Mutations in a minibinder against flavodoxin

The target was flavodoxin from unclassified Candidatus Gastranaerophilales.

Target sequence: MSDKKILIAYYSHSGNTKAAAEKIKSLTGGDLLELKPVNDYPQDYNTVVNQAKLEKQNDVRPELVNVGNTAEYDVVFIGTPVWWYTMASPVKTFLSANNFEGKIVAPFCTHGGGGASSTYTDIKNLAQGAEVKEGYTSYENSANIEEIGKWINSLNL

Starting binder sequence: EEEISDEELERDMEIVEREVERLKKENPEVAKKIEDDLKMFEEILSGKFTSRKEIIKVISRLQRILAFKQ

Predicted starting complex, target first:
């Protein structure tokens, strides 16, 4: 019987990453943490695309309502949409605010066709001290419970 | 209403070219869905004359697929 405590931290703008996180919860029983910026992103697509680009260029780490606390967790799932070839800026805030030494990190992302690009490498670079596992990459809203289940089994948690 | 700079456009085109090559290898079904956009981008790279406005339009459409997911 697994005794590992699991956190599922994610940012989602349009709901695709949230849907993947909820499926991970249904399979693992982990605690969900939605990363919510104190200042919401604009609803207008072109506006959020441009804001995200500037945030990446300037390494912006927006303030979150709840940065969470990884101290009591053994496994941390980290979910993000792909924003300008990497993780969304709110995920950077979560990674910088928490300690990952000795933990298992299982990243996942949702993308519009370009795949994960640099997302998992960049997460690994910020999750210093963690054992970062293979990520689960899904196109738009295509994440499904069968694929996620196979992926989670492959992690040998 | 600020336009992107020539430097930014050139940088964006270089990144898109690299990511299109990766897309063709890793996600051929997506590449097939957007083959008209990819063909137009390849024509731009080969030096076919087209307006700066049309180049930006093609790049923006590809970026919405390759670079950014809402």
């Amino acid at each position: 019987m697994s005794d590992k405590k699991i956190l599922i931290a994610y940012y989602s703008h349009s709901g695709n990453t949230k849907a993947a996180a909820e499926k991970i919860k249904s399979l693992t029983g982990g605690d969900l943490l939605e990363l919510k910026p104190v200042n919401d992103y604009p609803q207008d697509y072109n506006t959020v695309v441009n804001q995200a680009k500037l945030e990446k260029q300037n390494d912006v780490r927006p303030e979150l309502v709840n940065v969470g606390n990884t101290a009591e967790y053994d496994v941390v799932f980290i979910g993000t949409p792909v924003w300008w070839y990497t993780m969304a800026s709110p995920v950077k805030t979560f990674l910088s605010a928490n300690n990952f030494e000795g933990k298992i990190v299982a990243p996942f992302c949702t993308h519009g066709g370009g795949g994960a690009s640099s997302t998992y490498t960049d997460i690994k670079n910020l999750a210093q001290g963690a054992e970062v596992k293979e990520g689960y990459t899904s196109y738009e809203n295509s994440a499904n419970i069968e694929e996620i289940g196979k992926w989670i089994n492959s992690l040998n948690l | 209403e600020e336009e992107i700079s020539d430097e930014e456009l050139e940088r964006d085109m270089e990144i898109v070219e690299r990511e299109v090559e990766r897309l063709k290898k890793e996600n051929p079904e997506v590449a097939k869905k957007i083959e008209d956009d990819l063909k137009m981008f390849e024509e731009i790279l080969s030096g076919k004359f087209t307006s700066r406005k049309e180049i930006i339009k093609v790049i923006s459409r590809l970026q919405r697929i390759l670079a950014f997911k809402q």

All structures and binding effects described here were predicted by computation, and none was measured at the bench.

1. The first variant, Glu8Gln+Asp12Asn, removed two negative charges from helix 1 of the starting binder, which had no reliable placement on the target. The pair was predicted to be deleterious. The variant could not be placed either, so no contacts explained the result.

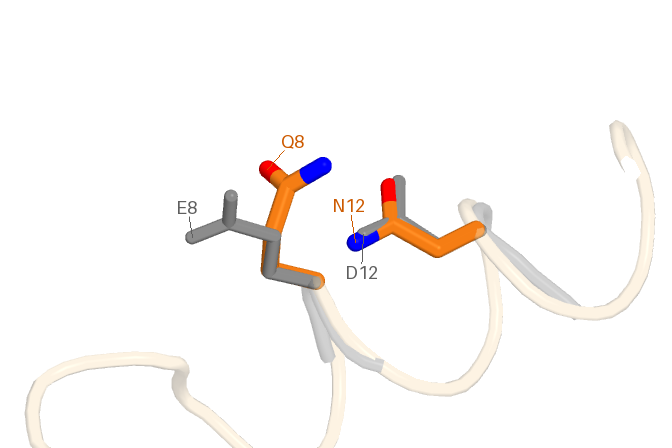
Glu8Gln+Asp12Asn, with the old binder overlaid on the new pose, old side chains gray and new ones orange; target residues, blue in other close-ups, are too distant to appear. Throughout, dashed lines are the polar contacts of just the one model drawn; only those that persist from model to model count as bonds in the text.

2. Arg64Phe+Phe68Tyr altered helix 3 and the C-terminal tail of the starting binder, where neither old residue had assignable contacts. It was expected to hurt. The binding mode remained uncertain, and the starting sequence stayed as the working design.

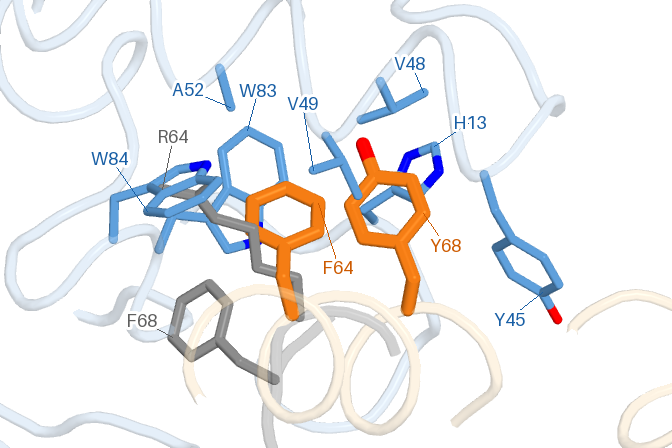
Arg64Phe+Phe68Tyr, with the old binder overlaid on the new pose, near target Tyr45, Val49, Trp83 and Trp84.

3. Gln63Glu+Lys69Glu put acids in helix 3 and the tail, again replacing residues without defined partners. This was predicted to be beneficial and became the working design. The binder now had a defined pose, with its Glu63 against target Trp84. Its Glu69 hydrogen-bonded to target Asn16 and Thr110, made backbone hydrogen bonds with Val82 and Trp83, and lay against Pro81, His111 and Gly112. That pocket plausibly offered hydrogen-bond donors better suited to a carboxylate than to lysine, although neither mutation was tested alone.

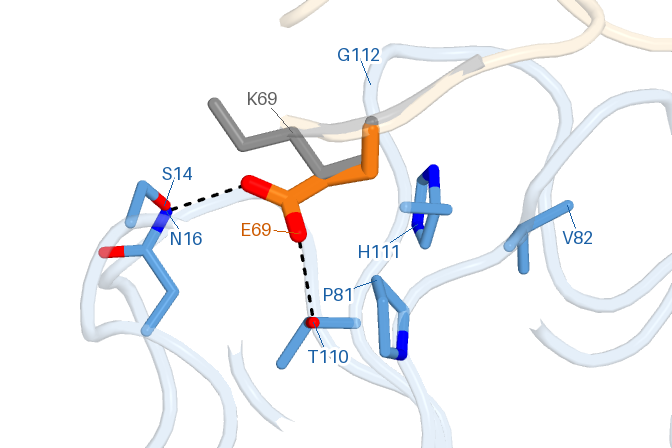
Lys69Glu among target Ser14, Asn16, Pro81, Val82, Thr110, His111 and Gly112.

4. Leu23Phe+Phe68Leu came next. Binder Leu23, in helix 1, only grazed target Gly113, whereas Phe68 nestled among target Tyr45, Val48, Val49, Ala52, Trp83 and Trp84. The combination was expected to hurt and was dropped. No dependable pose remained to show which mutation was responsible.

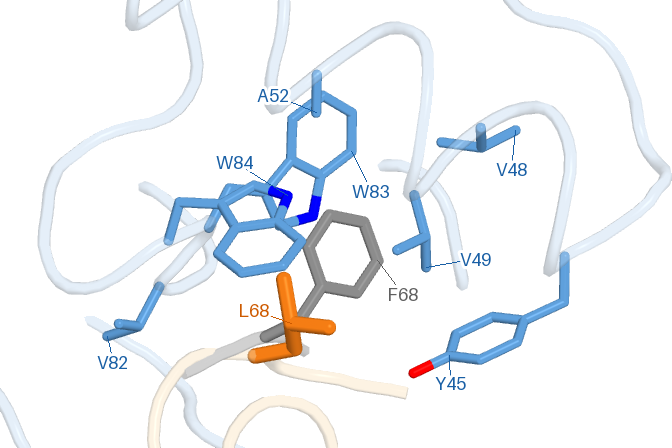
Phe68Leu with target Tyr45, Val48, Val49, Ala52, Trp83 and Trp84.

5. Leu23Ala+Val30Phe shortened the same leucine and enlarged a helix 2 valine that rested on target Tyr139. The predicted effect was deleterious, and the binder's position became uncertain. Lost packing within the binder or crowding near target Tyr139 could have been the cause.

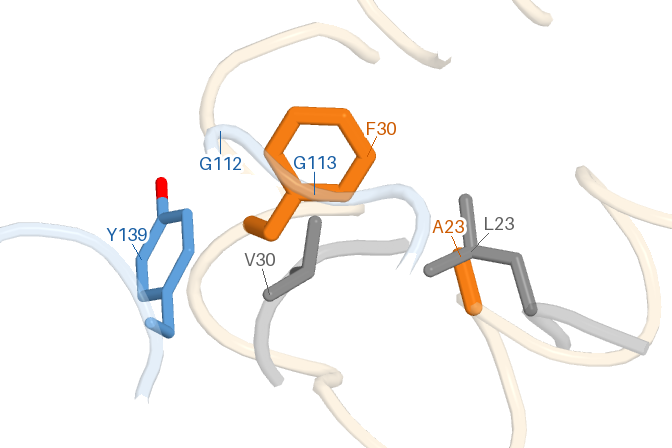
Leu23Ala+Val30Phe beside target Gly112, Gly113 and Tyr139.

6. Leu66Arg replaced a helix 3 residue that lay against target Gly114 and shared a backbone hydrogen bond with it. This mutation was predicted to be strongly deleterious. The binder no longer docked convincingly, suggesting that a long, charged side chain could not supply the nonpolar packing that held this backbone in place.

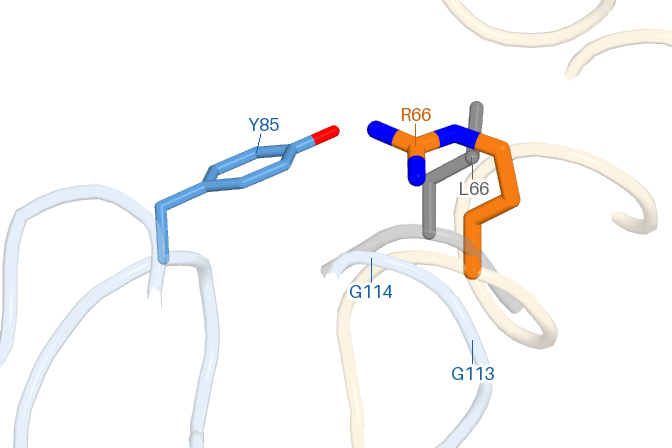
Leu66Arg near target Tyr85, Gly113 and Gly114.

7. Phe68Tyr+Glu69Arg added a hydroxyl to the ring lying in the target's hydrophobic patch and reversed the charge of the residue bonded to target Asn16 and Thr110. Together they were expected to hurt badly, and no reliable pose emerged. Arginine probably fitted poorly where a carboxylate had sat, though burying the hydroxyl may also have been costly.

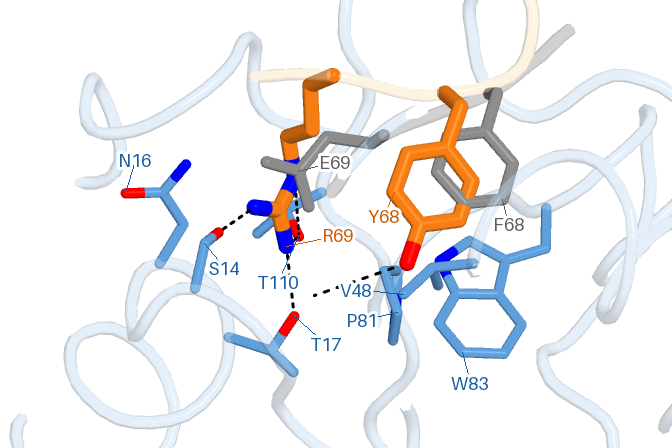
Phe68Tyr+Glu69Arg with target Ser14, Asn16, Val48, Trp83 and Thr110.

8. Ile65Val trimmed one carbon from a helix 3 residue whose backbone hydrogen-bonded to that of target Gly113. The mutation was predicted to be beneficial and was carried forward. Val65 bonded to the backbones of both target Gly113 and Gly114, and binder Val30 now reached Gly113. Binder Arg64 shifted onto target Tyr45, giving up Val49, Asn50 and Trp84. The smaller side chain probably let the helix settle closer to the target's glycine loop.

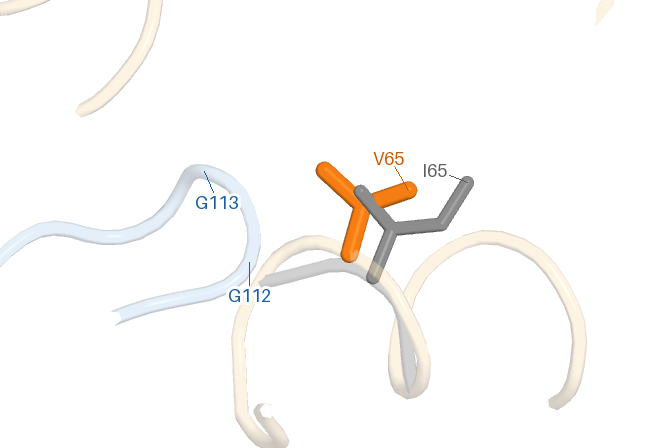
Ile65Val beside target Gly112 and Gly113.

9. Val65Trp+Gln70Ser changed that valine and the binder's last residue, which touched target Ser14 and Tyr45 and bonded to Ser14 through its backbone. The prediction was strongly deleterious. Both positions nevertheless kept their backbone hydrogen bonds, and Ser70 lost only the packing against target Ser14. So small a difference hardly explained the result, though tryptophan may have been awkwardly large beside the glycine loop.

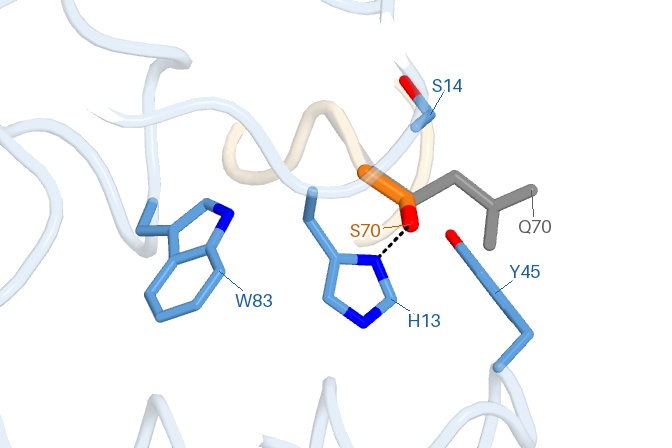
Gln70Ser with target His13, Ser14, Tyr45 and Trp83.

10. Val65Ser, on its own, placed a small polar residue at the position bonded to target Gly113 and Gly114. It was expected to hurt severely, and the pose became unreliable. Smallness alone was apparently insufficient, and valine's nonpolar bulk probably helped to position the backbone.

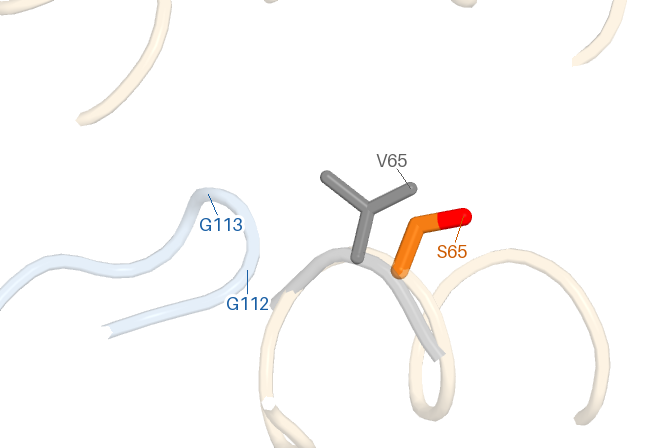
Val65Ser next to target Gly112 and Gly113.

11. Asp12Ser+Arg64Gln neutralized two binder charges. Asp12 had formed a salt bridge with target Lys53, while Arg64 lay on target Tyr45 and hydrogen-bonded to Asn46. This variant was predicted to be strongly deleterious. Ser12 found no lasting partner, and Gln64 touched target Tyr45 and Val49 without the hydrogen bond. Losing either polar link could have accounted for the decline.

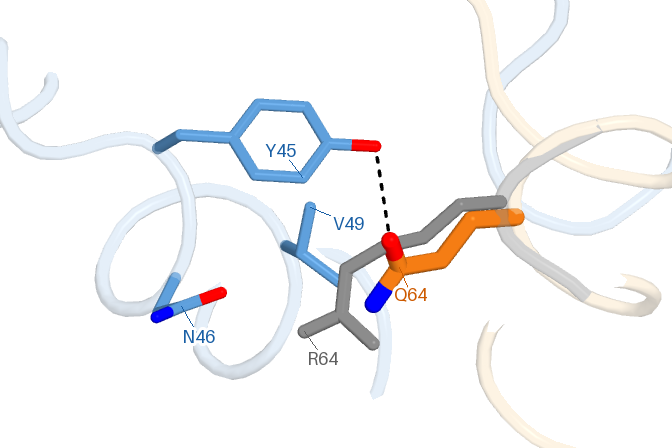
Arg64Gln with target Tyr45, Asn46 and Val49.

12. In helix 3, Glu63Phe+Val65Asn replaced the glutamate resting on target Trp84 and the valine bonded to the glycine loop. The pair was expected to hurt greatly, leaving no trustworthy pose. A polar residue at binder position 65 may have been unfavorable, as serine had been, but the phenylalanine's share could not be separated.

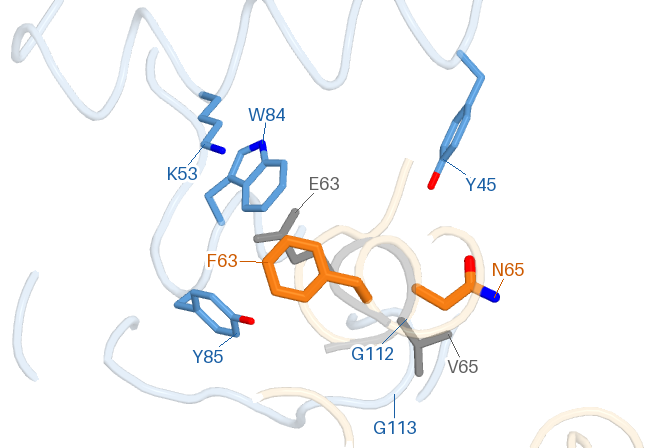
Glu63Phe+Val65Asn with target Tyr45, Lys53, Trp84, Tyr85, Gly112 and Gly113.

13. Phe68Leu+Gln70Pro changed the tail, where Phe68 filled the hydrophobic patch around target Trp83 and Trp84, and Gln70 met target Ser14 and Tyr45. The variant was expected to help and became the working design. Leu68 kept contact with target Val49, Trp83 and Trp84 and added a backbone hydrogen bond to Gly112. Pro70 retained a backbone bond to target Ser14 and leaned on Gly112 and Glu140. Binder Glu8 gained a salt bridge with target Lys53, while binder Glu69 lost its packing against Gly112. A smaller hydrophobe and a rigid proline may together have seated the tail better; the same leucine had fared differently alongside Leu23Phe in an earlier background.

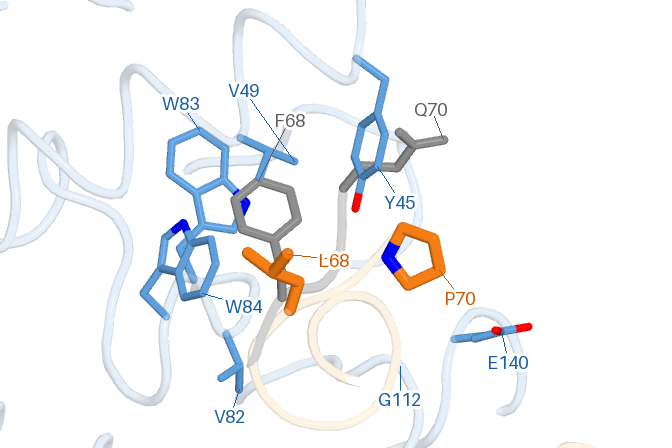
Phe68Leu+Gln70Pro among target Val49, Trp83, Trp84, Gly112 and Glu140.

14. Arg22Tyr exchanged a helix 1 arginine that hydrogen-bonded to the backbone of target Gly114. A strongly deleterious effect was predicted, and the binder could no longer be placed with confidence. Tyrosine presumably could not reproduce the reach and hydrogen-bond geometry of the flexible arginine.

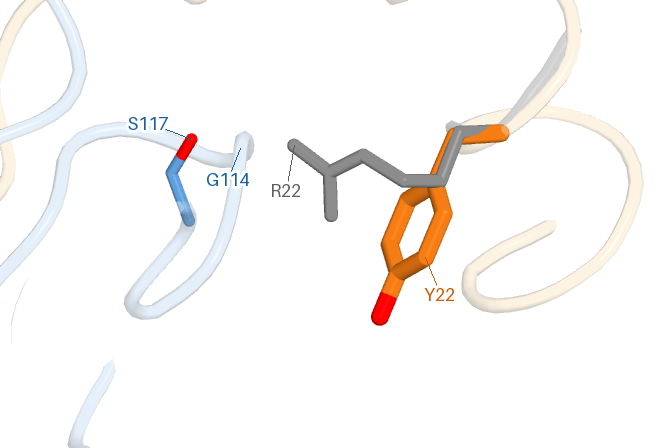
Arg22Tyr, overlaid on the earlier design's pose, near target Gly114 and Ser117.

15. Asn27Val+Ser60Glu altered a binder loop residue bonded to the backbone of target Gly113 and a helix 3 serine with no persistent target contact. It was expected to hurt considerably. Val27 merely brushed target Gly113, Glu60 found no partner, and the salt bridge from binder Glu8 to target Lys53 disappeared. Valine's lack of a hydrogen-bonding side chain was a likely cause, though the added charge could have contributed.

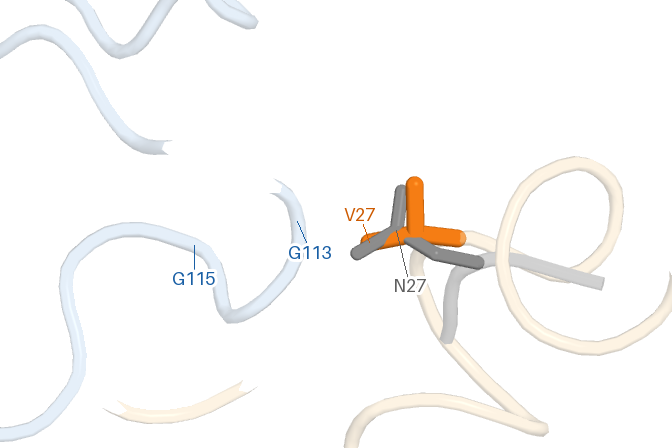
Asn27Val beside target Gly113 and Gly115.

16. Ser5Thr+Glu19Ala changed a serine near the binder's N terminus, which had no stable target contact, and a helix 1 glutamate lying against target Tyr85. The pair was predicted to be strongly deleterious and gave no dependable pose. Alanine may have been too short to cover the tyrosine ring, but its effect was not isolated.

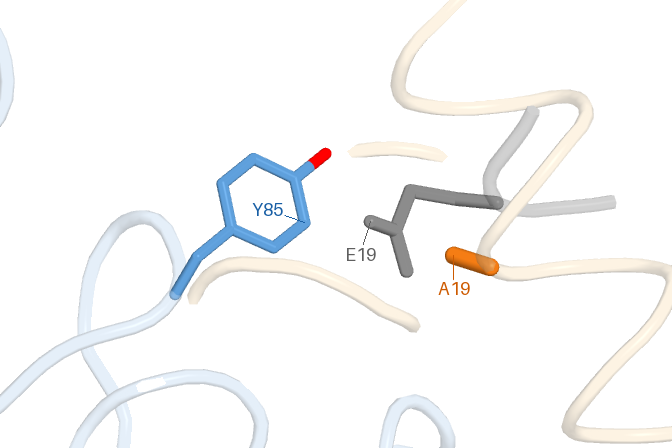
Glu19Ala next to target Tyr85.

The best design overall was variant 13, carrying Gln63Glu+Ile65Val+Phe68Leu+Lys69Glu+Gln70Pro. It was predicted to be far better than the start, with moderate confidence in its modelled interface.

Final binder sequence: EEEISDEELERDMEIVEREVERLKKENPEVAKKIEDDLKMFEEILSGKFTSRKEIIKVISRLERVLALEP

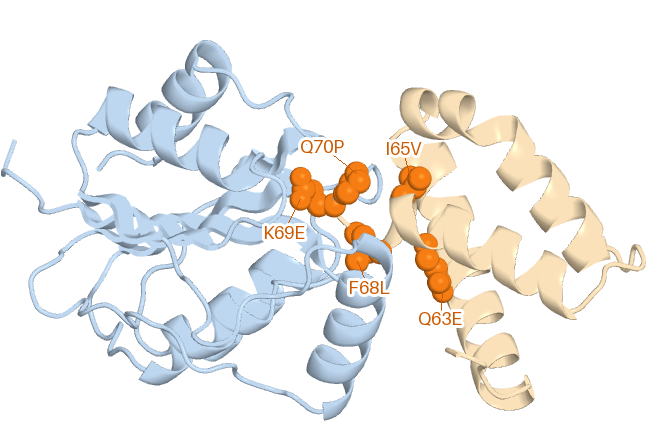
The final complex, with the target pale blue, the binder pale orange and side chains that differ from the start as orange spheres.

The predictions favored an interface built around the end of the binder's helix 3 and its tail. The clearest preferences were for compact, nonpolar valine at position 65 and leucine over arginine at 66, beside target Gly113 and Gly114. Paired mutations supported Glu69 in the polar pocket by target Asn16, Glu63 against target Trp84, and Leu68 on the hydrophobic patch together with Pro70. Binder Ala67, never varied, made backbone hydrogen bonds with target Trp84 and Tyr85.

Around this core, the predictions favored keeping binder Arg22 and, less certainly, Asn27 as hydrogen-bond partners for the glycine loop. The best design also kept acids at 8 and 12 facing target Lys53, Ile15 and Glu19 against target Tyr85, Val30 against target Tyr139, and Arg64 bonded to target Asn46. The predictions disfavored serine at binder position 65 and, on evidence from pairs only, asparagine or tryptophan there, a positive charge at 69, and removal of the surrounding polar links.